# Variants of a minibinder against archaeal NusA

The starting design was an 83-residue minibinder against the probable transcription termination protein NusA from Archaea, possibly a single domain of it.

Target sequence: MAADIVLTEDTLRYIALFQQLTHTNAVDCMETEDKLVFVVENGQGNIAVGKKGEHVIKLKDMTGKNIQVVEYSDDPQQFVMNVFHIYGPQKVVIEQRGNITHATVTVDPKLKGRAIGKAGKNLRIARDIVNRHHDIQSISVD

Starting binder: HLSLEEKIERLFILYFRMFEIAWGLAKHVRRLKKFLLRVLSEDGKKEFVVDDSTAGIPNDDLKEMLGAYMMELFEAQVRKLKQ

Predicted structure:
């Protein structure tokens, strides 16, 4: 069963604020304990981040949370690459494993620990974002 | 130094924007046939659901239903603002 996309009034407010500040079309926001992940329309990632990250810095100041911007893609492989962008992705292989679709992401070896995160936190966040938009249920980092 | 009326107007504009965002995602969910989107109220006591049970509802009707839901959420916030 595909993961539920859950929006709250707070996440909708975050998306509205994001769009106002960045002048981009954000299509999704996922809130975690210490991070807000915004998914923006294809081609708008650089605009959303702003020159020298100015928009991300402003959003962090206003929300108190770390900000991640992910560019949407209709291509599942490219979307996984986009989600892992901050970890130096080198390769994504998508394959069927029984009844599930699995993505294996090769990242910069020096950033693998960060890509997985303590107790697998970052990998779970990435998997949740990917599964909201594509039919990929499992992700591993090489 | 915003008046109560000005605060309500700004809140309406915000909730209208939030409605547009939620509807955009609802259309996306329906197009991809994933059919599981929930829009939760602030306290989690109310929700609007796009799932298999709504698949037969025309887009115009579903949009009106979501709009009515978002208006209800806006009105709840107006009541809080007036307290």
């Amino acid at each position: 069963m595909a993961a539920d996309i859950v929006l709250t009034e707070d996440t909708l407010r975050y998306i509205a604020l994001f769009q106002q500040l960045t002048h981009t079309n954000a299509v999704d926001c996922m809130e975690t304990e210490d991070k807000l992940v915004f998914v923006v329309e294809n081609g708008q990632g650089n605009i959303a981040v702003g020159k020298k990250g100015e928009h991300v810095i402003k959003l962090k100041d206003m929300t108190g949370k770390n900000i991640q911007v992910v560019e949407y893609s209709d291509d599942p492989q490219q979307f996984v690459m986009n989600v892992f962008h901050i970890y130096g992705p080198q390769k994504v292989v998508i394959e069927q494993r029984g009844n599930i679709t699995h993505a294996t992401v090769t990242v910069d070896p020096k950033l693998k620990g960060r890509a997985i995160g303590k107790a697998g936190k970052n990998l779970r966040i990435a998997r949740d974002i990917v599964n909201r938009h594509h039919d990929i249920q499992s992700i591993s980092v090489d | 130094h915003l008046s109560l009326e000005e605060k309500i107007e700004r809140l309406f504009i915000l909730y209208f924007r939030m409605f547009e965002i939620a509807w955009g995602l609802a259309k996306h969910v329906r197009r991809l046939k994933k059919f599981l989107l929930r829009v939760l109220s602030e306290d989690g006591k109310k929700e609007f659901v796009v799932d298999d049970s709504t698949a037969g509802i025309p887009n115009d009707d579903l949009k009106e239903m979501l709009g009515a839901y978002m208006m209800e959420l806006f009105e709840a916030q107006v009541r809080k603002l007036k307290q």

All structures and outcomes were computed rather than measured, with each swap judged by how a model rated the interface.

The binder's first helix lay along a target helix, with Leu14, Tyr15, Arg17, Met18 and Ile21 covering its face from target Glu9 to Gln19. Binder Leu36, Arg38 and Leu40 formed backbone hydrogen bonds along the target's N-terminal strand, whose Ile5 and Leu7 met binder Leu37. This design was the first baseline, the best so far, on which swaps were made and judged.

## 1. L73K

Predicted affinity was lower with L73K. Leu73, in the binder's second helix, had rested against target Glu9, whereas lysine hardly reached it despite the opposite charge. The lost packing probably outweighed a new salt bridge between binder Arg31 and target Asp74.

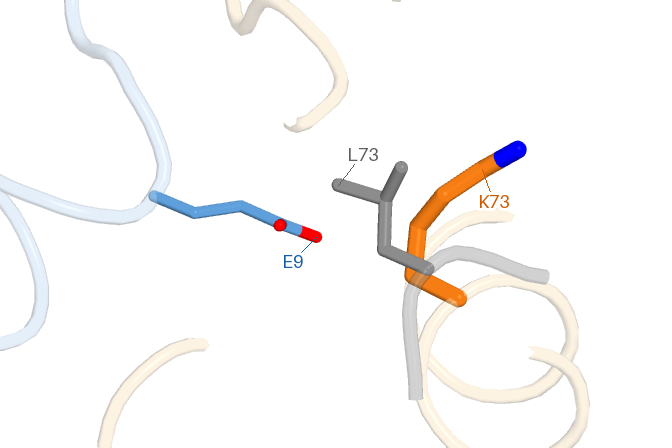
L73K beside target Glu9, with the old side chain gray, the new one orange and the target blue. Throughout, dashed lines are the polar contacts of just the one model drawn; some don't hold up in repeat predictions, and the text doesn't count them.

## 2. K34N

K34N was predicted to be tolerated, and the baseline stood. In the binder's loop, lysine had grazed target Ala2 and Asp135, and asparagine grazed target Met1 and Ala2. There seemed little to lose.

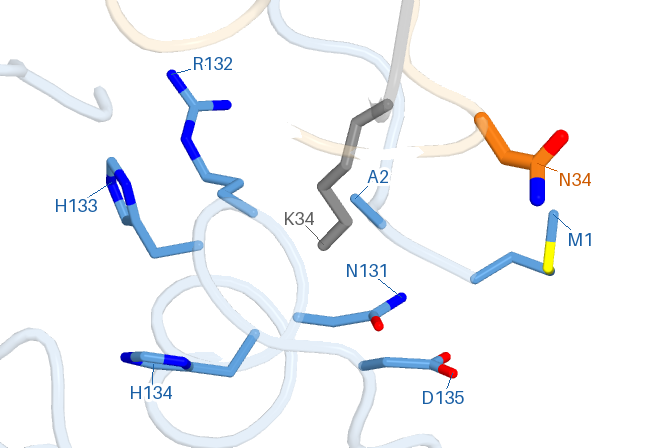
K34N near target Met1, Ala2 and Asp135.

## 3. Y15R

The modelled interface deteriorated with Y15R. Binder Tyr15 had leaned on target Glu9 and hydrogen-bonded to both it and target Arg13. Arginine formed a salt bridge with the glutamate but sat close to that positive neighbour, a likely source of repulsion. Binder Glu42 and Leu73 also lost contacts with target Glu9.

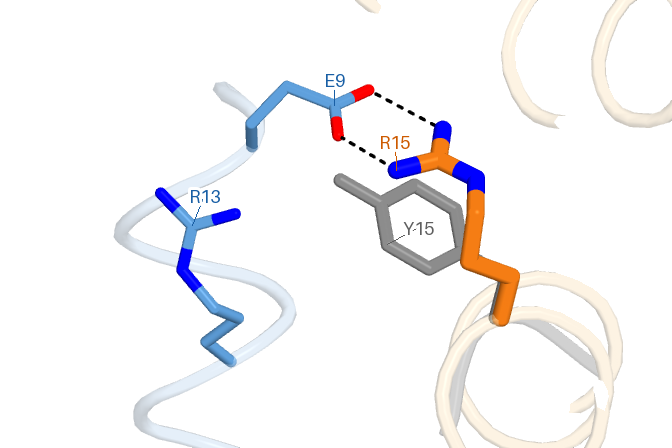
Y15R with target Glu9 and Arg13.

## 4. H28M

H28M left predicted affinity about the same and was not kept. His28, late in the binder's first helix, had touched target Tyr72, while methionine found no lasting partner. Binder Phe35 gained packing on target Ile5, so the loss was perhaps minor or compensated.

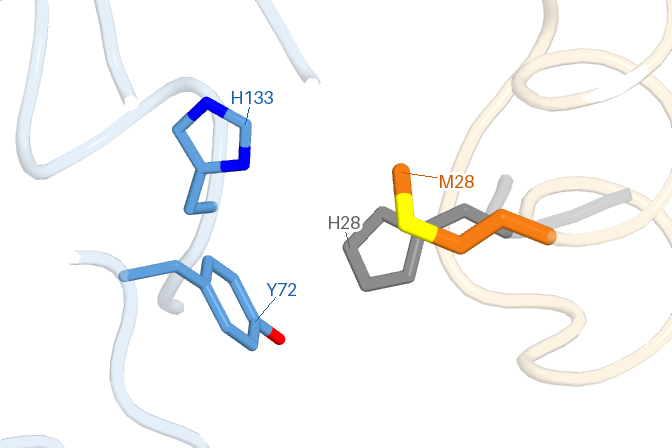
H28M near target Tyr72 and His133.

## 5. I21W and A22Y

Together, I21W and A22Y were predicted to be severely damaging. Binder Ile21 had nestled among target Leu12, Ile15, Ala16 and Gln19, and binder Ala22 had brushed target Leu7 and Leu12. The variant could not be placed reliably, leaving its contacts unknown. Two large rings plausibly overcrowded this helix face.

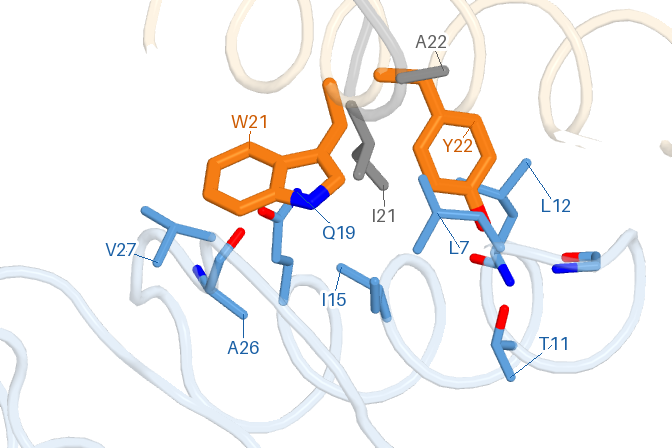
I21W and A22Y laid onto the earlier pose, near target Leu7, Leu12, Ile15 and Gln19.

## 6. R17T and I21M

The design with R17T and I21M was far inferior by the score. Binder Thr17 kept arginine's contact with target Ala16. Binder Met21 retained target Leu12 and Ile15, but traded target Ala16 and Gln19 for Leu7. This suggested that a flexible chain fitted less well than branched isoleucine, although neither swap was tested alone.

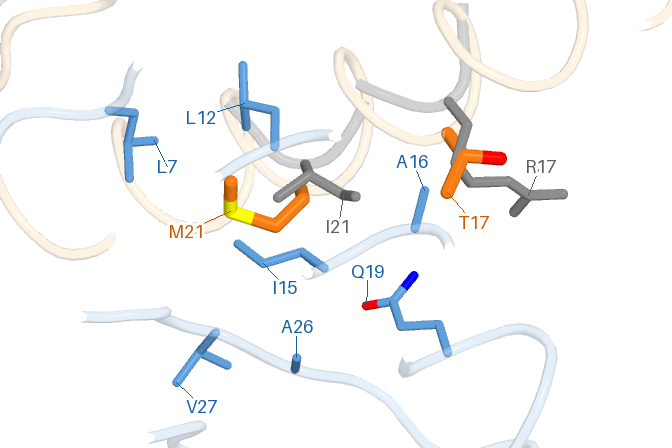
I21M and R17T among target Leu7, Leu12, Ile15, Ala16 and Gln19.

## 7. K34R and S41F

K34R with S41F was expected to reduce affinity. Both binder loop positions went from glancing to closer contact, Arg34 with target Ala2 and His133, and Phe41 with target Glu9 and Leu12. However, binder Tyr15 and Met18 stopped packing against target Glu9, and the tyrosine lost its hydrogen bond to target Arg13. The new contacts may have displaced more useful ones.

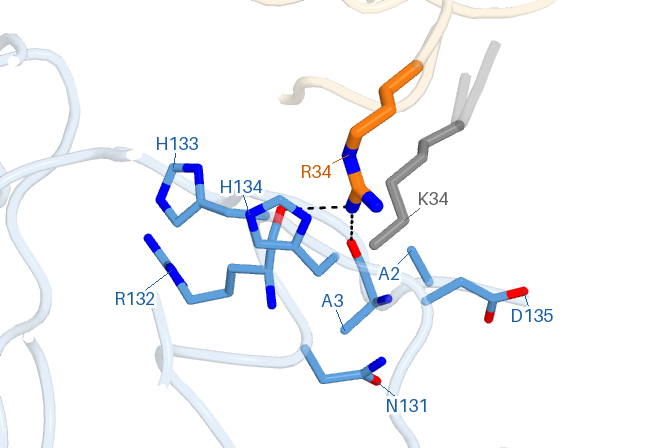
K34R near target Ala2, His133 and Asp135.

## 8. L36Q and L37R

Combining L36Q and L37R gave lower predicted affinity. On the binder's strand, Leu36 had touched target Asp4 and paired with the backbone of target Ile5, while Leu37 had covered target Ile5 and Leu7. Both replacements only skimmed that isoleucine, and binder Leu25 shifted from target Leu7 to Val27. A charge facing hydrophobic side chains was a plausible cause, though not an isolated one.

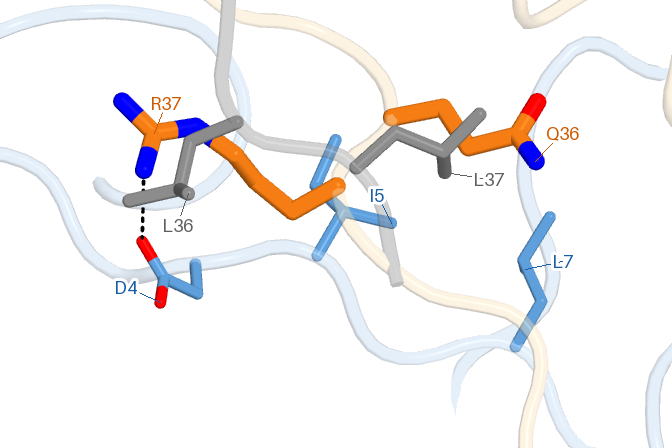
L36Q and L37R by target Asp4, Ile5 and Leu7, with the old binder laid onto the new pose.

## 9. E42R

E42R was level with the baseline by the score and was not adopted. In this binder loop, arginine kept the backbone hydrogen bond to target Glu9, replaced a like-charge approach with packing, and formed a salt bridge with target Asp10. It also neared target Arg13, which lost its bond to binder Tyr15. Gains and losses apparently cancelled.

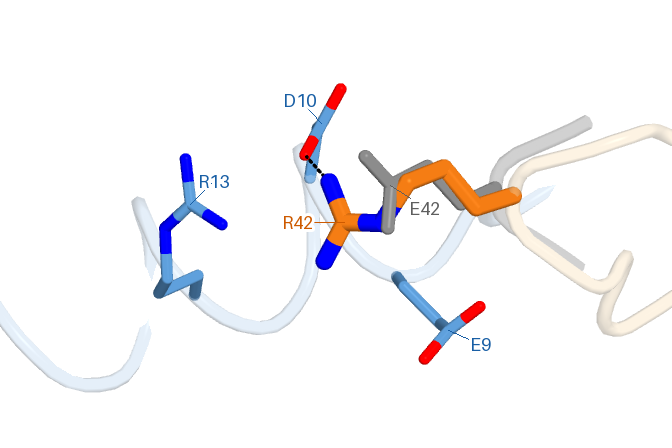
E42R with target Glu9, Asp10 and Arg13.

## 10. F16A and R17K

The modelled interface held steady with F16A and R17K, and neither was retained. Binder position 16 had no consistent target partner before or after. Binder Lys17 touched target Ala16 more faintly than arginine had, suggesting that this contact mattered little.

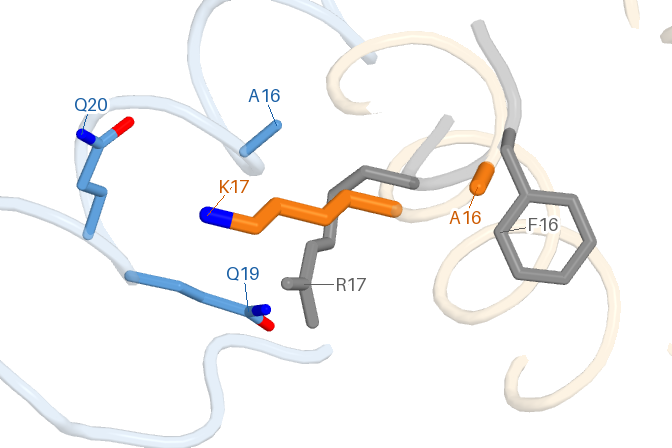
R17K and F16A near target Ala16, Gln19 and Gln20.

## 11. L25I

Predicted affinity was much higher with L25I, which became the baseline. In the binder's first helix, isoleucine kept leucine's contact with target Leu7 and added target Val27. Branching nearer the backbone seemed to fit this hydrophobic patch better. Binder His28 also reached target Val27, binder Phe35 met target Ala2, and binder Arg31 formed a salt bridge with target Asp74. That bridge had appeared in design 1 too, so it was unlikely to explain the gain alone.

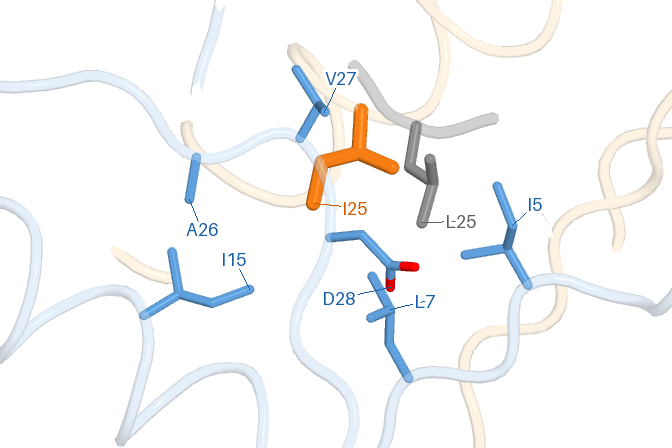
L25I among target Ile5, Leu7, Ile15 and Val27.

## 12. M18K

M18K was predicted to be damaging relative to the new baseline. Binder Met18 had spanned target Glu9, Leu12 and Arg13. Lysine formed a salt bridge with the first and packed against the second, but left the third. Binder Leu14 and Tyr15 also lost target Arg13, perhaps through charge repulsion. New contacts from binder Arg17 and Val39 did not compensate.

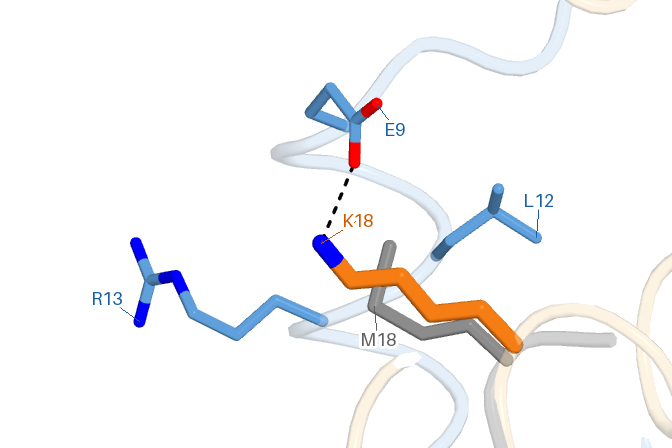
M18K with target Glu9, Leu12 and Arg13.

## 13. L14Y and L36M

With L14Y and L36M, the modelled interface deteriorated sharply. Binder Met36 preserved leucine's contacts with target Asp4 and Ile5, but binder Tyr14 lost the packing on target Arg13. Binder Tyr15 and Met18 lost contacts with that arginine as well. The pattern pointed toward position 14, although the pairing left this uncertain.

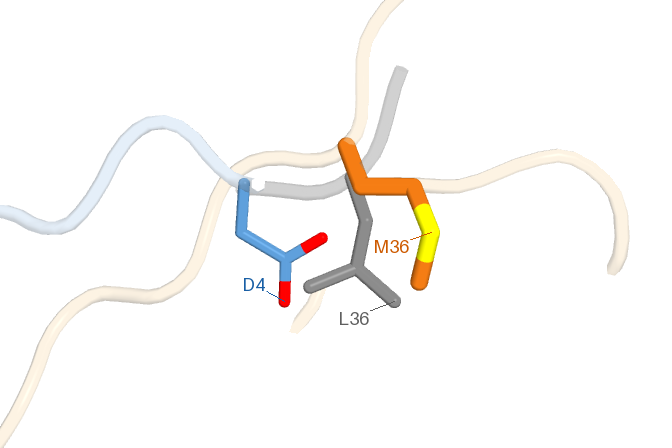
L36M beside target Asp4.

## 14. F35S and L36N

F35S with L36N was expected to enhance affinity, and both joined L25I in the baseline. Phe35, in the binder's loop, had lain against target Ala2, Arg132, His133 and His134. Serine instead touched target Ile5 and hydrogen-bonded to the backbone of target Arg132. Binder Asn36 kept the strand pairing and replaced packing on target Asp4 with a hydrogen bond.

Binder Lys34 gained hydrogen bonds to target Ala2 and His134, and binder Leu32 met target Tyr72, while binder Arg38 left target Val6. Small polar side chains appeared to suit this polar edge, but the credit belonged to the pair.

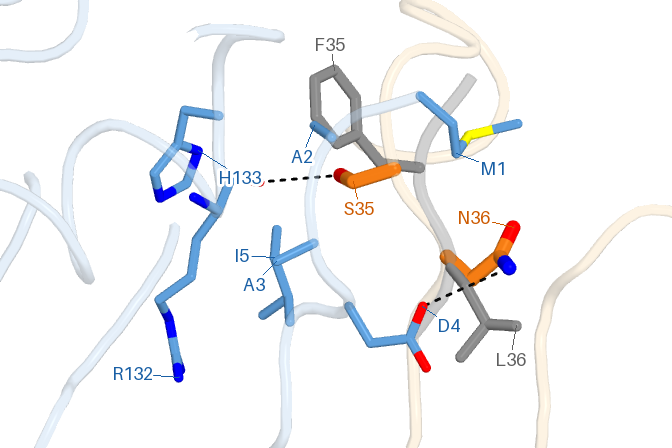
F35S and L36N among target Ala2, Asp4, Ile5, Arg132 and His133.

## 15. L40V and M70V

Predicted affinity barely moved with L40V and M70V, so the baseline stayed. Binder Val40 lost leucine's packing on target Val6 and Thr8 but kept the backbone bond to target Leu7, which perhaps mattered more. Binder Val70 gave up only a faint contact with target Leu12.

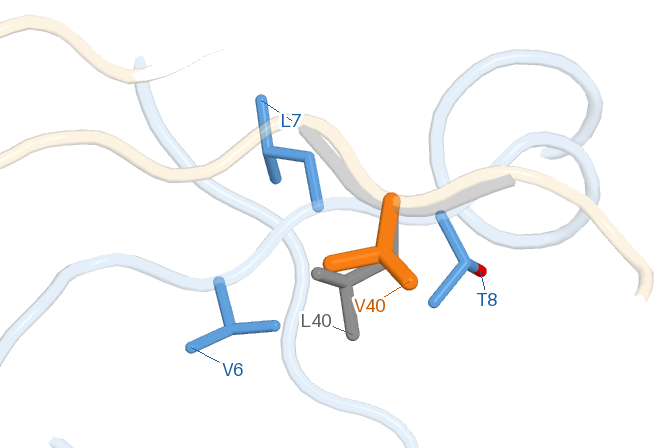
L40V along target Val6, Leu7 and Thr8.

## 16. N36P

N36P was predicted to be tolerated but was not carried forward. Binder Pro36 packed against target Asp4 instead of hydrogen-bonding to it. The backbone bond to target Ile5 survived, presumably through proline's carbonyl, since it has no amide hydrogen. Binder Lys34 lost its bond to target Ala2, and binder Arg38 its packing on target Asp4, at no evident cost.

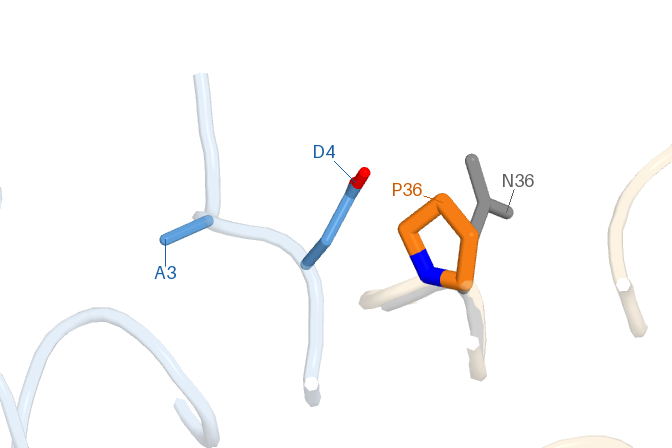
N36P near target Ala3 and Asp4.

## 17. R17K and A26V

The design with R17K and A26V roughly matched the baseline by the score and did not replace it. Like arginine, binder Lys17 only skirted the target helix, and binder position 26 remained without a steady partner. Binder Ile21 lost target Leu12, and binder Asn36 and Arg38 lost contacts with target Asp4. The contacts did not explain why this cost so little.

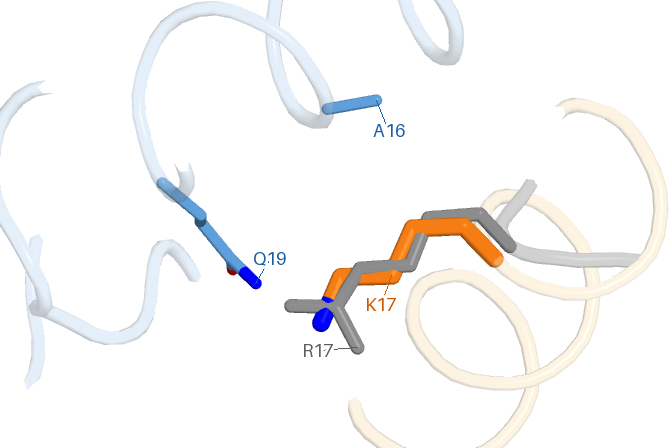
R17K near target Ala16 and Gln19.

## Final design and predicted preferences

Design 14, carrying L25I, F35S and L36N, was the best overall. Its interface was confidently modelled, and its predicted affinity was much higher than that of the start.

Final binder: HLSLEEKIERLFILYFRMFEIAWGIAKHVRRLKKSNLRVLSEDGKKEFVVDDSTAGIPNDDLKEMLGAYMMELFEAQVRKLKQ

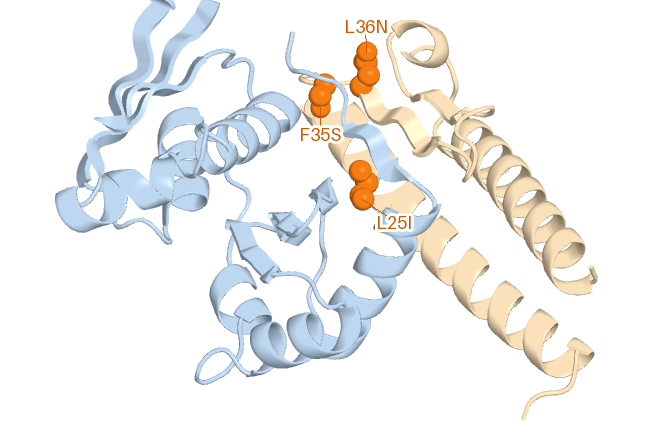
The final complex, with the target pale blue, the binder pale orange and side chains that differ from the start as orange spheres.

The predictions favored a closely fitted, largely hydrophobic helix beside a strand paired with the target's backbone. The clearest preference was for binder Ile25 against target Leu7 and Val27. Binder Tyr15, Met18 and Leu73 each outranked a positively charged replacement near target Glu9, even where a salt bridge formed.

Paired swaps gave less certain support to binder Leu14 against target Arg13, compact binder Ile21 and Ala22 against the target helix, and hydrophobic binder Leu37 over target Ile5 and Leu7. Small polar residues were favored together at binder positions 35 and 36, though proline also served at 36. Binder positions 16, 17, 26, 28, 34, 40, 42 and 70 each tolerated at least one swap.

The predictions argued against extra bulk at the centre of the helix face, charge in place of hydrophobic packing, and changes that stripped several contacts from target Arg13 or loosened the strand pairing.